# Fitting an antibody to a mixed nonpolar and charged site on DUF6894

The target, a DUF6894 domain-containing protein from Hyphomicrobiales, sets phenylalanine, leucine and methionine side chains among acidic and basic residues. An antibody must cover the nonpolar surface without stripping nearby charges of water and leaving them unpaired.

Target sequence: MPRFHFNVHDGYSKSDHEGTELPDWKAARTEAIRLAGMLILDEAERIAREPDWHMDVADERGLILFRLDLTIVEAPVTQGWR

Starting antibody Fv: VH: EVQLVQSGAEVKKPGSSVKVSCKASGGTSIYALYSWVRQAPGQGLEWMGGILVITGRTNYAQKFQGRVTITADESTSTAYMELSSLRSEDTAVYYCARLIAPNFGETIWGQGTLVTVSS VL: NFMLTQPHSVSESPGKTVTISCTRSSGSSEGDLVYWYQQRPGSAPTTVIYRDDQRASGVPDRFSGSIDSSSNSASLTISGLKTEDEADYYCQSLHIITLIWVFGGGTKLTVL

Predicted complex (target, then binder):
């Protein structure tokens, strides 16, 4: 089975050196979403303050196949509500 | 080949604390989930809690909430379990176990650490 | 909160087939993964089945895991039973979001 690496960037780069064997890149995409949901749940308050989070999923060659981004876009009306 | 090597046996007095270590060899992963499981003499396996290393999230079984602290040091691939306010019924073998997210493949078990609590 | 119930003991003759049940007391088992562990006296547990039905590395194909959602149960089946299979067997659920573990009470398998 091909091996995929799920590299997280949350203000720090956290590299998945070991990786995970999954049947194909579609399976890797599904597991990336699942893993992202788990990590975002744990980090929700930190991400709400400073939302700069993404995950790069690479194959065994190091080619980035896709990226998951979490973006919070505040409407202009909320500026100054701090 | 990944192995989990735990710290050695301990003899403790009631009211004290114990801290058991669990070092992973042969591979590191930021997605490691370490769990701690104990087994009293002649009894079954009992989950105490676990930690997801990448986020530091801990979950504890209600029975141990307030007495157990689980930590991990990613740089040394070592997880720790500390149990406070020890009683004689805490005499058990303490195991660490590891899973890797997101695949959650086979569980890797440590060799166990005997903790004896006696006066 | 739920419990996993296993029979306290099962026994069977060499060459036969045994099935060890693991029944969830309440709630849906959807989204939980079931693991099976073997433990011989004086030894740490070892993984037999992971993710409901996947055999761990080095486990003979005569071991199999299955899920029956209608009865809220999982099963470990051992065919061609050998005397070396005599051990305690535990089921365990893993909740994939909370990462909480629940163990069954364990089953002592005797090979007569």
């Amino acid at each position: 089975m091909p091996r995929f690496h799920f590299n997280v960037h949350d203000g720090y780069s956290k590299s998945d050196h070991e990786g995970t064997e999954l049947p194909d890149w579609k399976a890797a995409r599904t597991e990336a979403i699942r893993l992202a949901g788990m990590l975002i749940l744990d980090e929700a308050e930190r991400i709400a303050r400073e939302p700069d989070w993404h995950m790069d999923v690479a194959d065994e060659r190091g080619l980035i196949l896709f990226r998951l981004d979490l973006t919070i876009v505040e409407a202009p009306v909320t500026q100054g509500w701090r | 080949e990944v192995q989990l090597v735990q710290s050695g046996a301990e003899v403790k007095k009631p009211g004290s604390s114990v801290k058991v270590s669990c070092k992973a060899s042969g591979g590191t992963s930021i997605y490691a989930l370490y769990s701690w499981v104990r087994q009293a003499p002649g009894q079954g396996l009992e989950w105490m809690g676990g930690i997801l290393v990448i986020t530091g999230r801990t979950n504890y079984a209600q029975k141990f909430q307030g007495r157990v602290t689980i930590t991990a040091d990613e740089s040394t691939s070592t997880a720790y379990m500390e149990l406070s306010s020890l009683r004689s019924e805490d005499t058990a073998v303490y195991y660490c176990a590891r899973l890797i997210a997101p695949n959650f493949g086979e569980t890797i078990w440590g060799q166990g650490t005997l903790v004896t609590v006696s006066s | 909160n739920f419990m996993l119930t296993q029979p306290h003991s099962v026994s069977e003759s060499p060459g036969k087939t045994v099935t060890i049940s693991c029944t969830r007391s309440s709630g849906s088992s959807e989204g939980d993964l079931v693991y099976w562990y073997q433990q011989r006296p004086g030894s740490a547990p070892t993984t037999v089945i992971y993710r409901d039905d996947q055999r761990a590395s080095g486990v003979p194909d005569r071991f199999s895991g299955s899920i029956d959602s209608s009865s809220n149960s999982a099963s470990l089946t051992i065919s061609g039973l050998k005397t070396e299979d005599e051990a305690d067997y535990y089921c365990q659920s893993l909740h994939i979001i909370t990462l909480i573990w629940v163990f069954g009470g364990g089953t002592k398998l005797t090979v007569l």

All structures here are modelled, so every effect on binding is a prediction rather than a measurement. Residues are numbered sequentially along each chain, not by an antibody scheme.

## 1. Heavy-chain P102V

The P102V swap in CDR-H3 is predicted to improve binding. Proline rests against target Glu31 and Leu35. Valine keeps Leu35, reaches Phe6 and Thr20, and forms a backbone hydrogen bond to target Arg34, which heavy-chain Ala101 and Phe104 now also engage. Removing the proline ring may let the loop settle more closely. This mutant becomes the current lead.

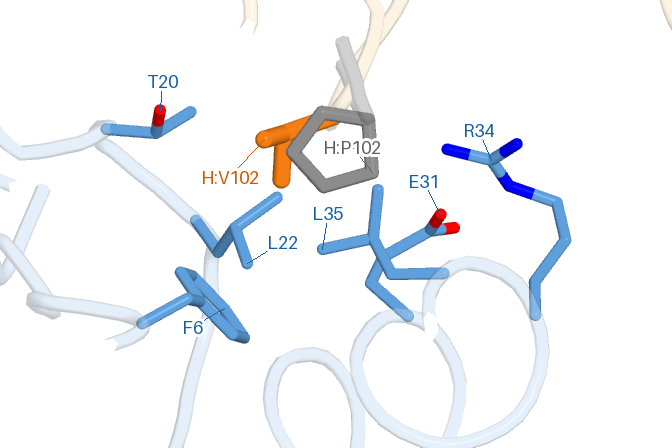
Heavy-chain P102V, with the old side chain gray, the new one orange, and target residues including Phe6, Arg34 and Leu35 blue. Dashes in these pictures mark polar contacts in a single prediction; some don't hold up in repeat predictions, and the text doesn't count them.

## 2. Heavy-chain A32S

Predicted binding is essentially unchanged by A32S in CDR-H1. Neither alanine nor serine holds a contact with the target, so the added hydroxyl seems to contribute little. The current lead stays.

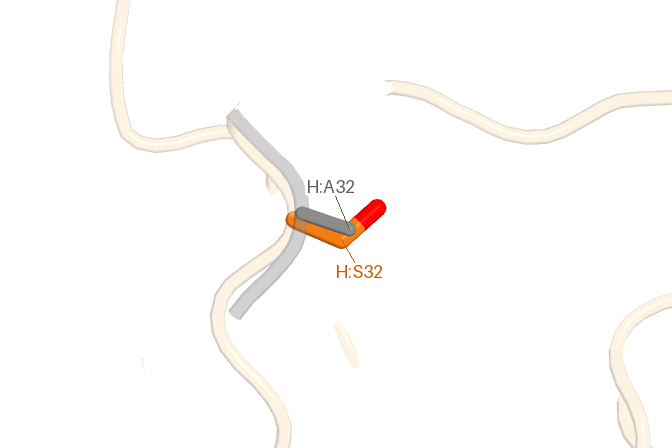
Heavy-chain A32S, with no target residue near enough to draw.

## 3. Heavy-chain Y31F and V102I

Combining Y31F in CDR-H1 with V102I in CDR-H3 gives a poorer predicted binder. Phenylalanine adds contact with target Val8 but lacks tyrosine's hydrogen bond to the Phe6 backbone. Isoleucine keeps all of valine's partners. Either the missing hydroxyl or the extra bulk could be responsible, and neither swap is kept.

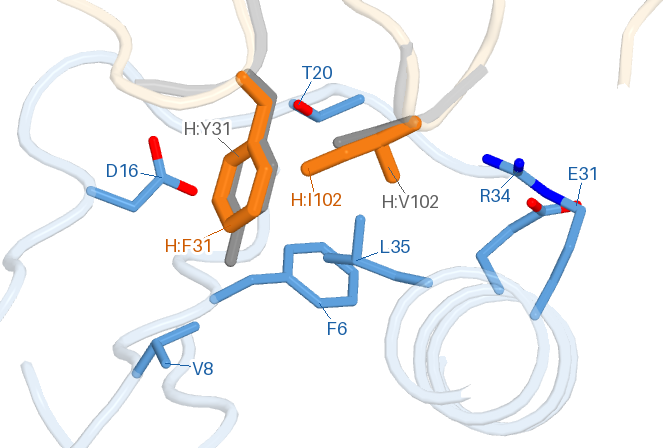
Heavy-chain Y31F and V102I near target Phe6, Val8 and Leu35.

## 4. Heavy-chain S29T and F104W

Together, S29T in CDR-H1 and F104W in CDR-H3 are predicted to impair binding. Position 29 trades packing against target Glu18 for a backbone hydrogen bond to it. Position 104 moves from target Arg34 to Met38, and heavy-chain Ala101 and Val102 lose their backbone bonds to Arg34. The larger ring may displace the loop, though its effect is not isolated.

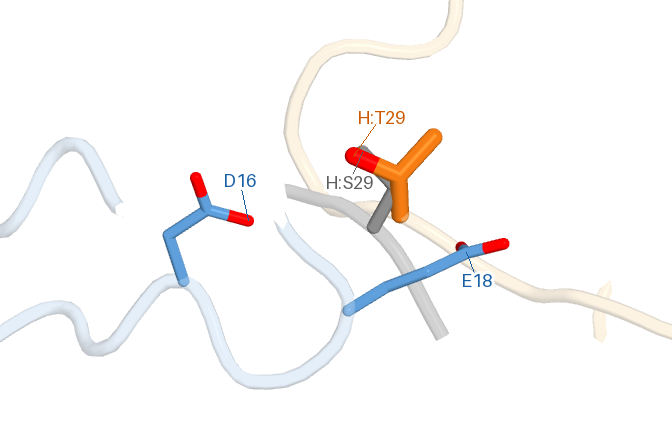
Heavy-chain S29T beside target Asp16 and Glu18.

## 5. Heavy-chain Y31K

The Y31K mutant is a far poorer predicted binder. Tyrosine lies against target Phe6, Asp16 and Leu35, whereas the lysine mutant cannot be placed reliably, leaving its contacts unknown. A flexible, charged side chain is plausibly a poor substitute for a ring on this largely nonpolar patch.

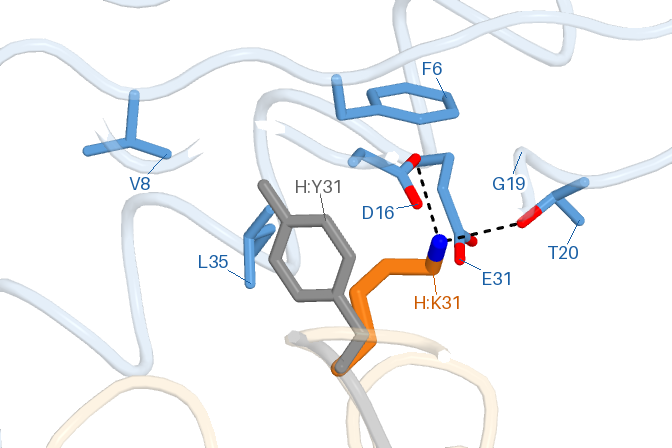
Heavy-chain Y31K with target Phe6, Asp16 and Leu35.

## 6. Heavy-chain R57K

In CDR-H2, R57K makes no appreciable difference to predicted binding. Lysine still touches target Asp42 but lacks arginine's salt bridge, and heavy-chain Thr55 loses its hydrogen bond and packing there. These polar links appear dispensable, perhaps because water competes for them. The current lead keeps arginine.

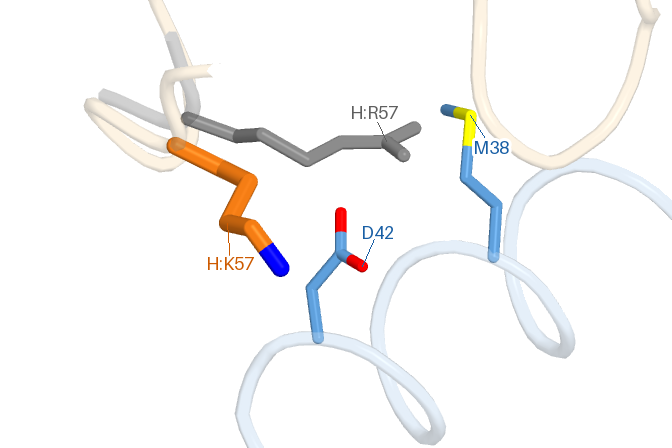
Heavy-chain R57K beside target Met38 and Asp42.

## 7. Heavy-chain A101V and light-chain I96T

Pairing heavy-chain A101V with light-chain I96T yields a better predicted binder. In CDR-H3, the new valine meets target Met38, while the backbone bonds from positions 101 and 102 to target Arg34 drop out. Light-chain position 96, in CDR-L3, has no stable contact before or after. Nonpolar packing against methionine is the likelier explanation, but neither swap is tested alone. Both enter the current lead.

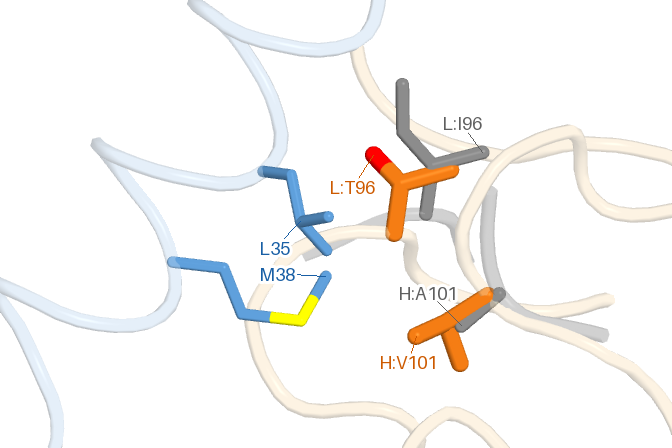
Heavy-chain A101V and light-chain I96T with target Leu35 and Met38.

## 8. Heavy-chain I30R and light-chain T96A

Heavy-chain I30R with light-chain T96A is predicted to impair binding severely. In CDR-H1, arginine retains isoleucine's contact with target Lys14 and bonds to its backbone, while the light-chain alanine grazes target Met38. Salt bridges also appear from heavy-chain Glu74 to target Lys14 and from light-chain Arg51 to target Glu31. These added contacts do not explain the decline.

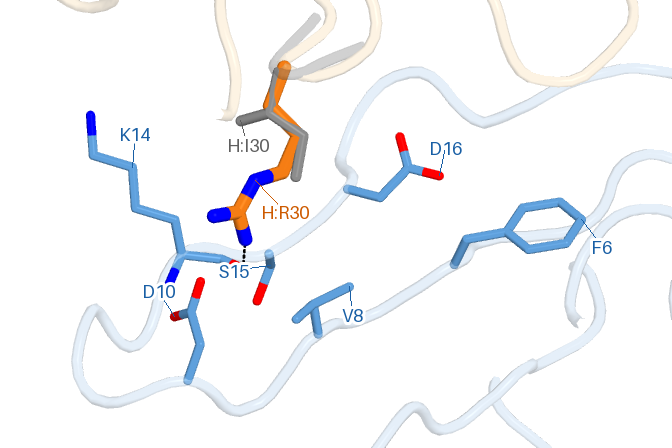
Heavy-chain I30R near target Lys14, Ser15 and Asp16.

## 9. Heavy-chain S29H and R57N

The mutant carrying S29H and R57N is a poorer predicted binder. Where serine only brushes target Glu18, histidine presses against it and bonds to the Gly19 backbone. Asparagine gives up the same links to target Asp42 that R57K sheds without evident cost. The salt bridge from heavy-chain Arg98 to target Glu18 also disappears, which may matter more.

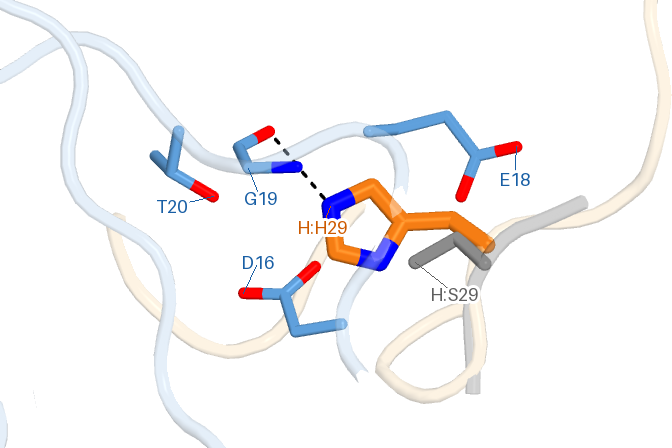
Heavy-chain S29H near target Glu18 and Gly19.

## 10. Heavy-chain Y31F

On its own, Y31F leaves predicted binding about level. The hydrogen bond to target Phe6 goes, but the ring still covers Phe6, Asp16 and Leu35. Heavy-chain Ile54 gains contact with target Val8, and Val102 regains its backbone bond to target Arg34. The ring thus seems more important than the hydroxyl. Suspicion in mutant 3 shifts toward V102I, although the background differs. Tyrosine stays.

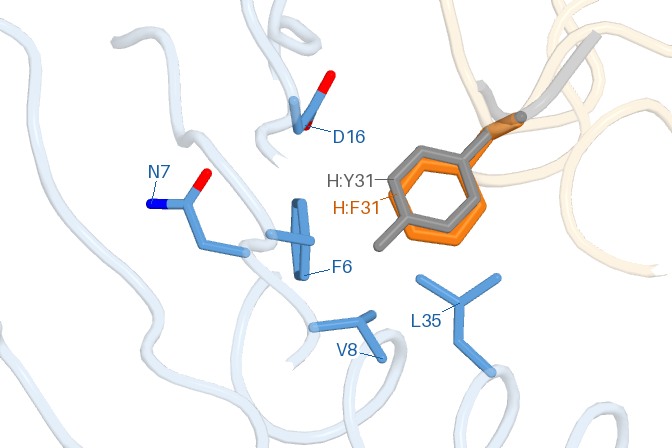
Heavy-chain Y31F among target Phe6, Val8, Asp16 and Leu35.

## 11. Heavy-chain T28N and I100R

T28N in CDR-H1 plus I100R in CDR-H3 is predicted to improve binding. Isoleucine only skims target Glu18 and Thr20. Arginine forms a salt bridge with target Asp16, lies along Glu18 and Gly19, and hydrogen-bonds to Thr20 and the Gly19 backbone. Position 28 merely loses a faint touch on Glu18. A long, cationic hydrogen-bond donor suits this acidic loop and probably contributes, though the swaps are not separated. Both join the current lead.

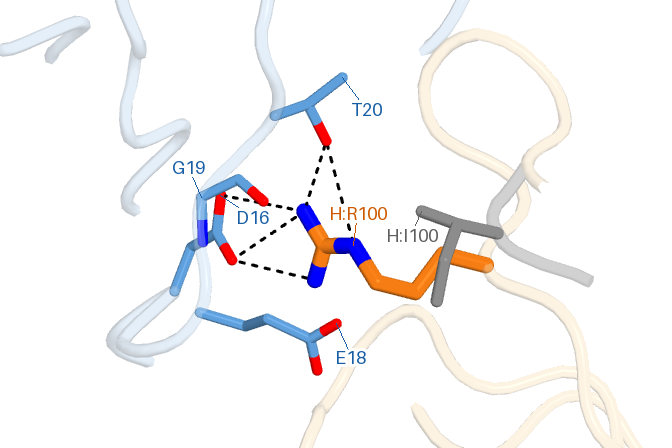
Heavy-chain I100R beside target Asp16, Glu18, Gly19 and Thr20.

## 12. Heavy-chain R100N and light-chain G31D

With heavy-chain R100N and light-chain G31D, the antibody is a poorer predicted binder. Of arginine's contacts, asparagine preserves only the bond to target Thr20. Heavy-chain Asn103 also shifts from target Leu22 and Glu31 to Thr20. Light-chain position 31, in CDR-L1, has no lasting contact either way. The result fits a useful role for heavy-chain Arg100 without isolating it.

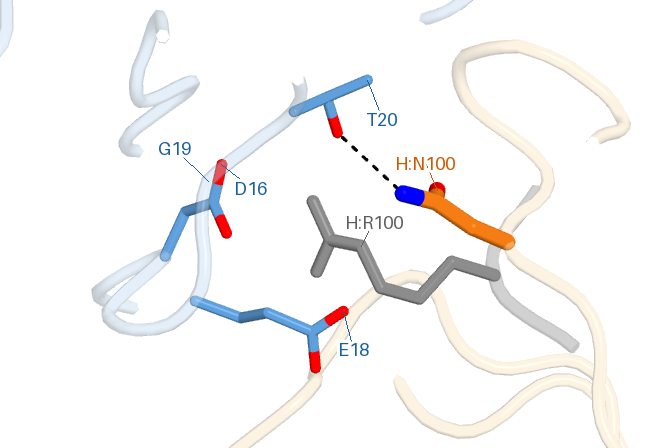
Heavy-chain R100N beside target Asp16, Glu18, Gly19 and Thr20.

## 13. Heavy-chain I54K

The CDR-H2 swap I54K is predicted to be roughly neutral for binding. Lysine keeps isoleucine's contact with target Leu39, adding salt bridges to Asp10 and Glu43 and a hydrogen bond to Ser13. Repulsion from nearby target Arg46 and the cost of shedding water may cancel those gains. Isoleucine is retained.

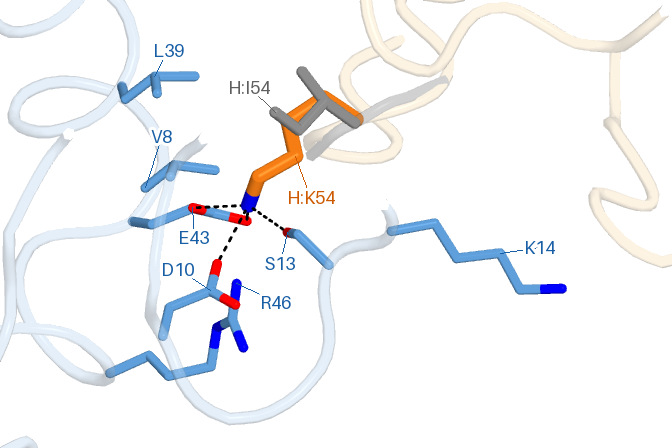
Heavy-chain I54K among target Asp10, Ser13, Leu39, Glu43 and Arg46.

## 14. Heavy-chain N103H and F104D

Making N103H and F104D in CDR-H3 is predicted to impair binding. Histidine keeps asparagine's contacts with target Leu22 and Glu31. Aspartate abandons phenylalanine's place against target Arg34 and bonds to Thr20 and the Glu21 backbone. Heavy-chain Arg100 trades its bond with target Thr20 for a salt bridge to Glu18, and heavy-chain Val102 leaves target Phe6. Lost packing may outweigh the new polar links.

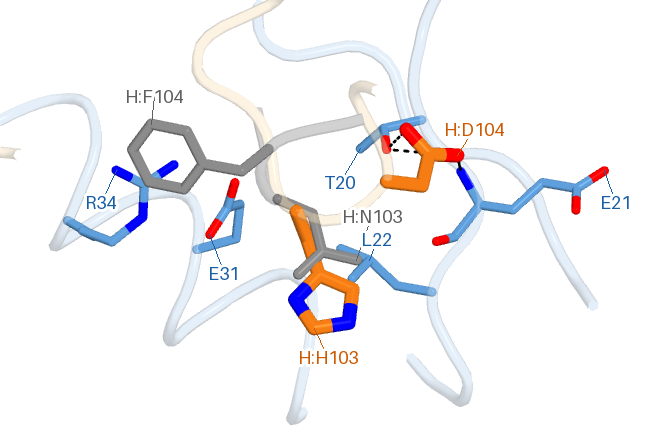
Heavy-chain N103H and F104D near target Thr20, Glu21, Leu22, Glu31 and Arg34.

## 15. Heavy-chain L52T and R98N

L52T in CDR-H2 with R98N in CDR-H3 produces a far poorer predicted binder. Leucine's packing against target Met38 and arginine's salt bridge to target Glu18 both vanish, and neither replacement finds a steady partner. Heavy-chain Arg100 picks up Glu18, apparently without compensating. Either loss could dominate.

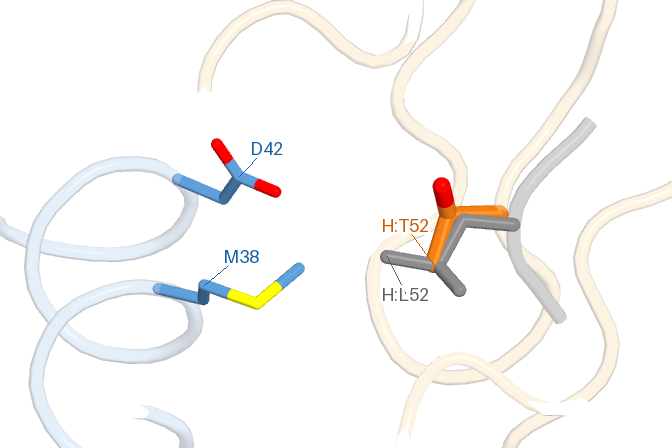
Heavy-chain L52T near target Met38 and Asp42.

## The resulting design

Mutant 11 is the best overall, a far better predicted binder than the start, with a confidently modelled interface. It carries heavy-chain T28N, I100R, A101V and P102V, plus light-chain I96T.

Final sequence: VH: EVQLVQSGAEVKKPGSSVKVSCKASGGNSIYALYSWVRQAPGQGLEWMGGILVITGRTNYAQKFQGRVTITADESTSTAYMELSSLRSEDTAVYYCARLRVVNFGETIWGQGTLVTVSS VL: NFMLTQPHSVSESPGKTVTISCTRSSGSSEGDLVYWYQQRPGSAPTTVIYRDDQRASGVPDRFSGSIDSSSNSASLTISGLKTEDEADYYCQSLHTITLIWVFGGGTKLTVL

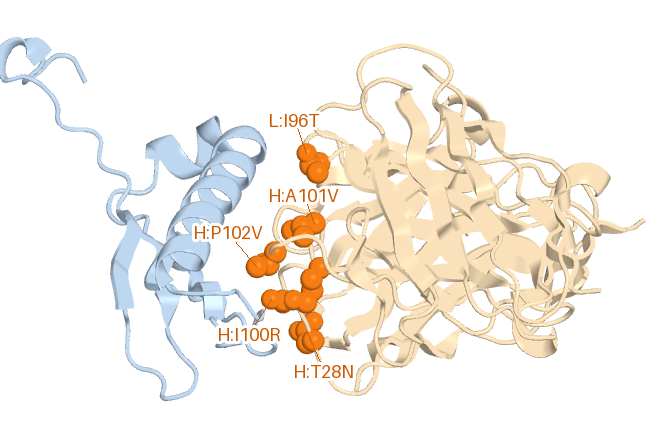
The final complex, with the target pale blue, the antibody pale orange, and side chains that differ from the start as orange spheres.

## What this target wants

The predictions favor an interface carried by the heavy chain, with a nonpolar centre. That means an aromatic ring at position 31 and valine at 102 over target Phe6 and Leu35. Paired swaps also suggest aliphatic side chains at heavy-chain 52 and 101 against target Met38, and phenylalanine at 104 against target Arg34.

Along the target's acidic loop, they favor arginines at heavy-chain 98 and 100, facing Glu18 and Asp16, again on evidence from paired swaps. Heavy-chain positions 54 and 57 are more forgiving, each tolerating lysine.

The models argue against lysine at heavy-chain 31 and proline at 102 and, less certainly, against arginine at 30, isoleucine at 102, and tryptophan or aspartate at 104. Extra salt bridges alone do not ensure better predicted binding, so polar contacts are best added where they leave the central packing intact.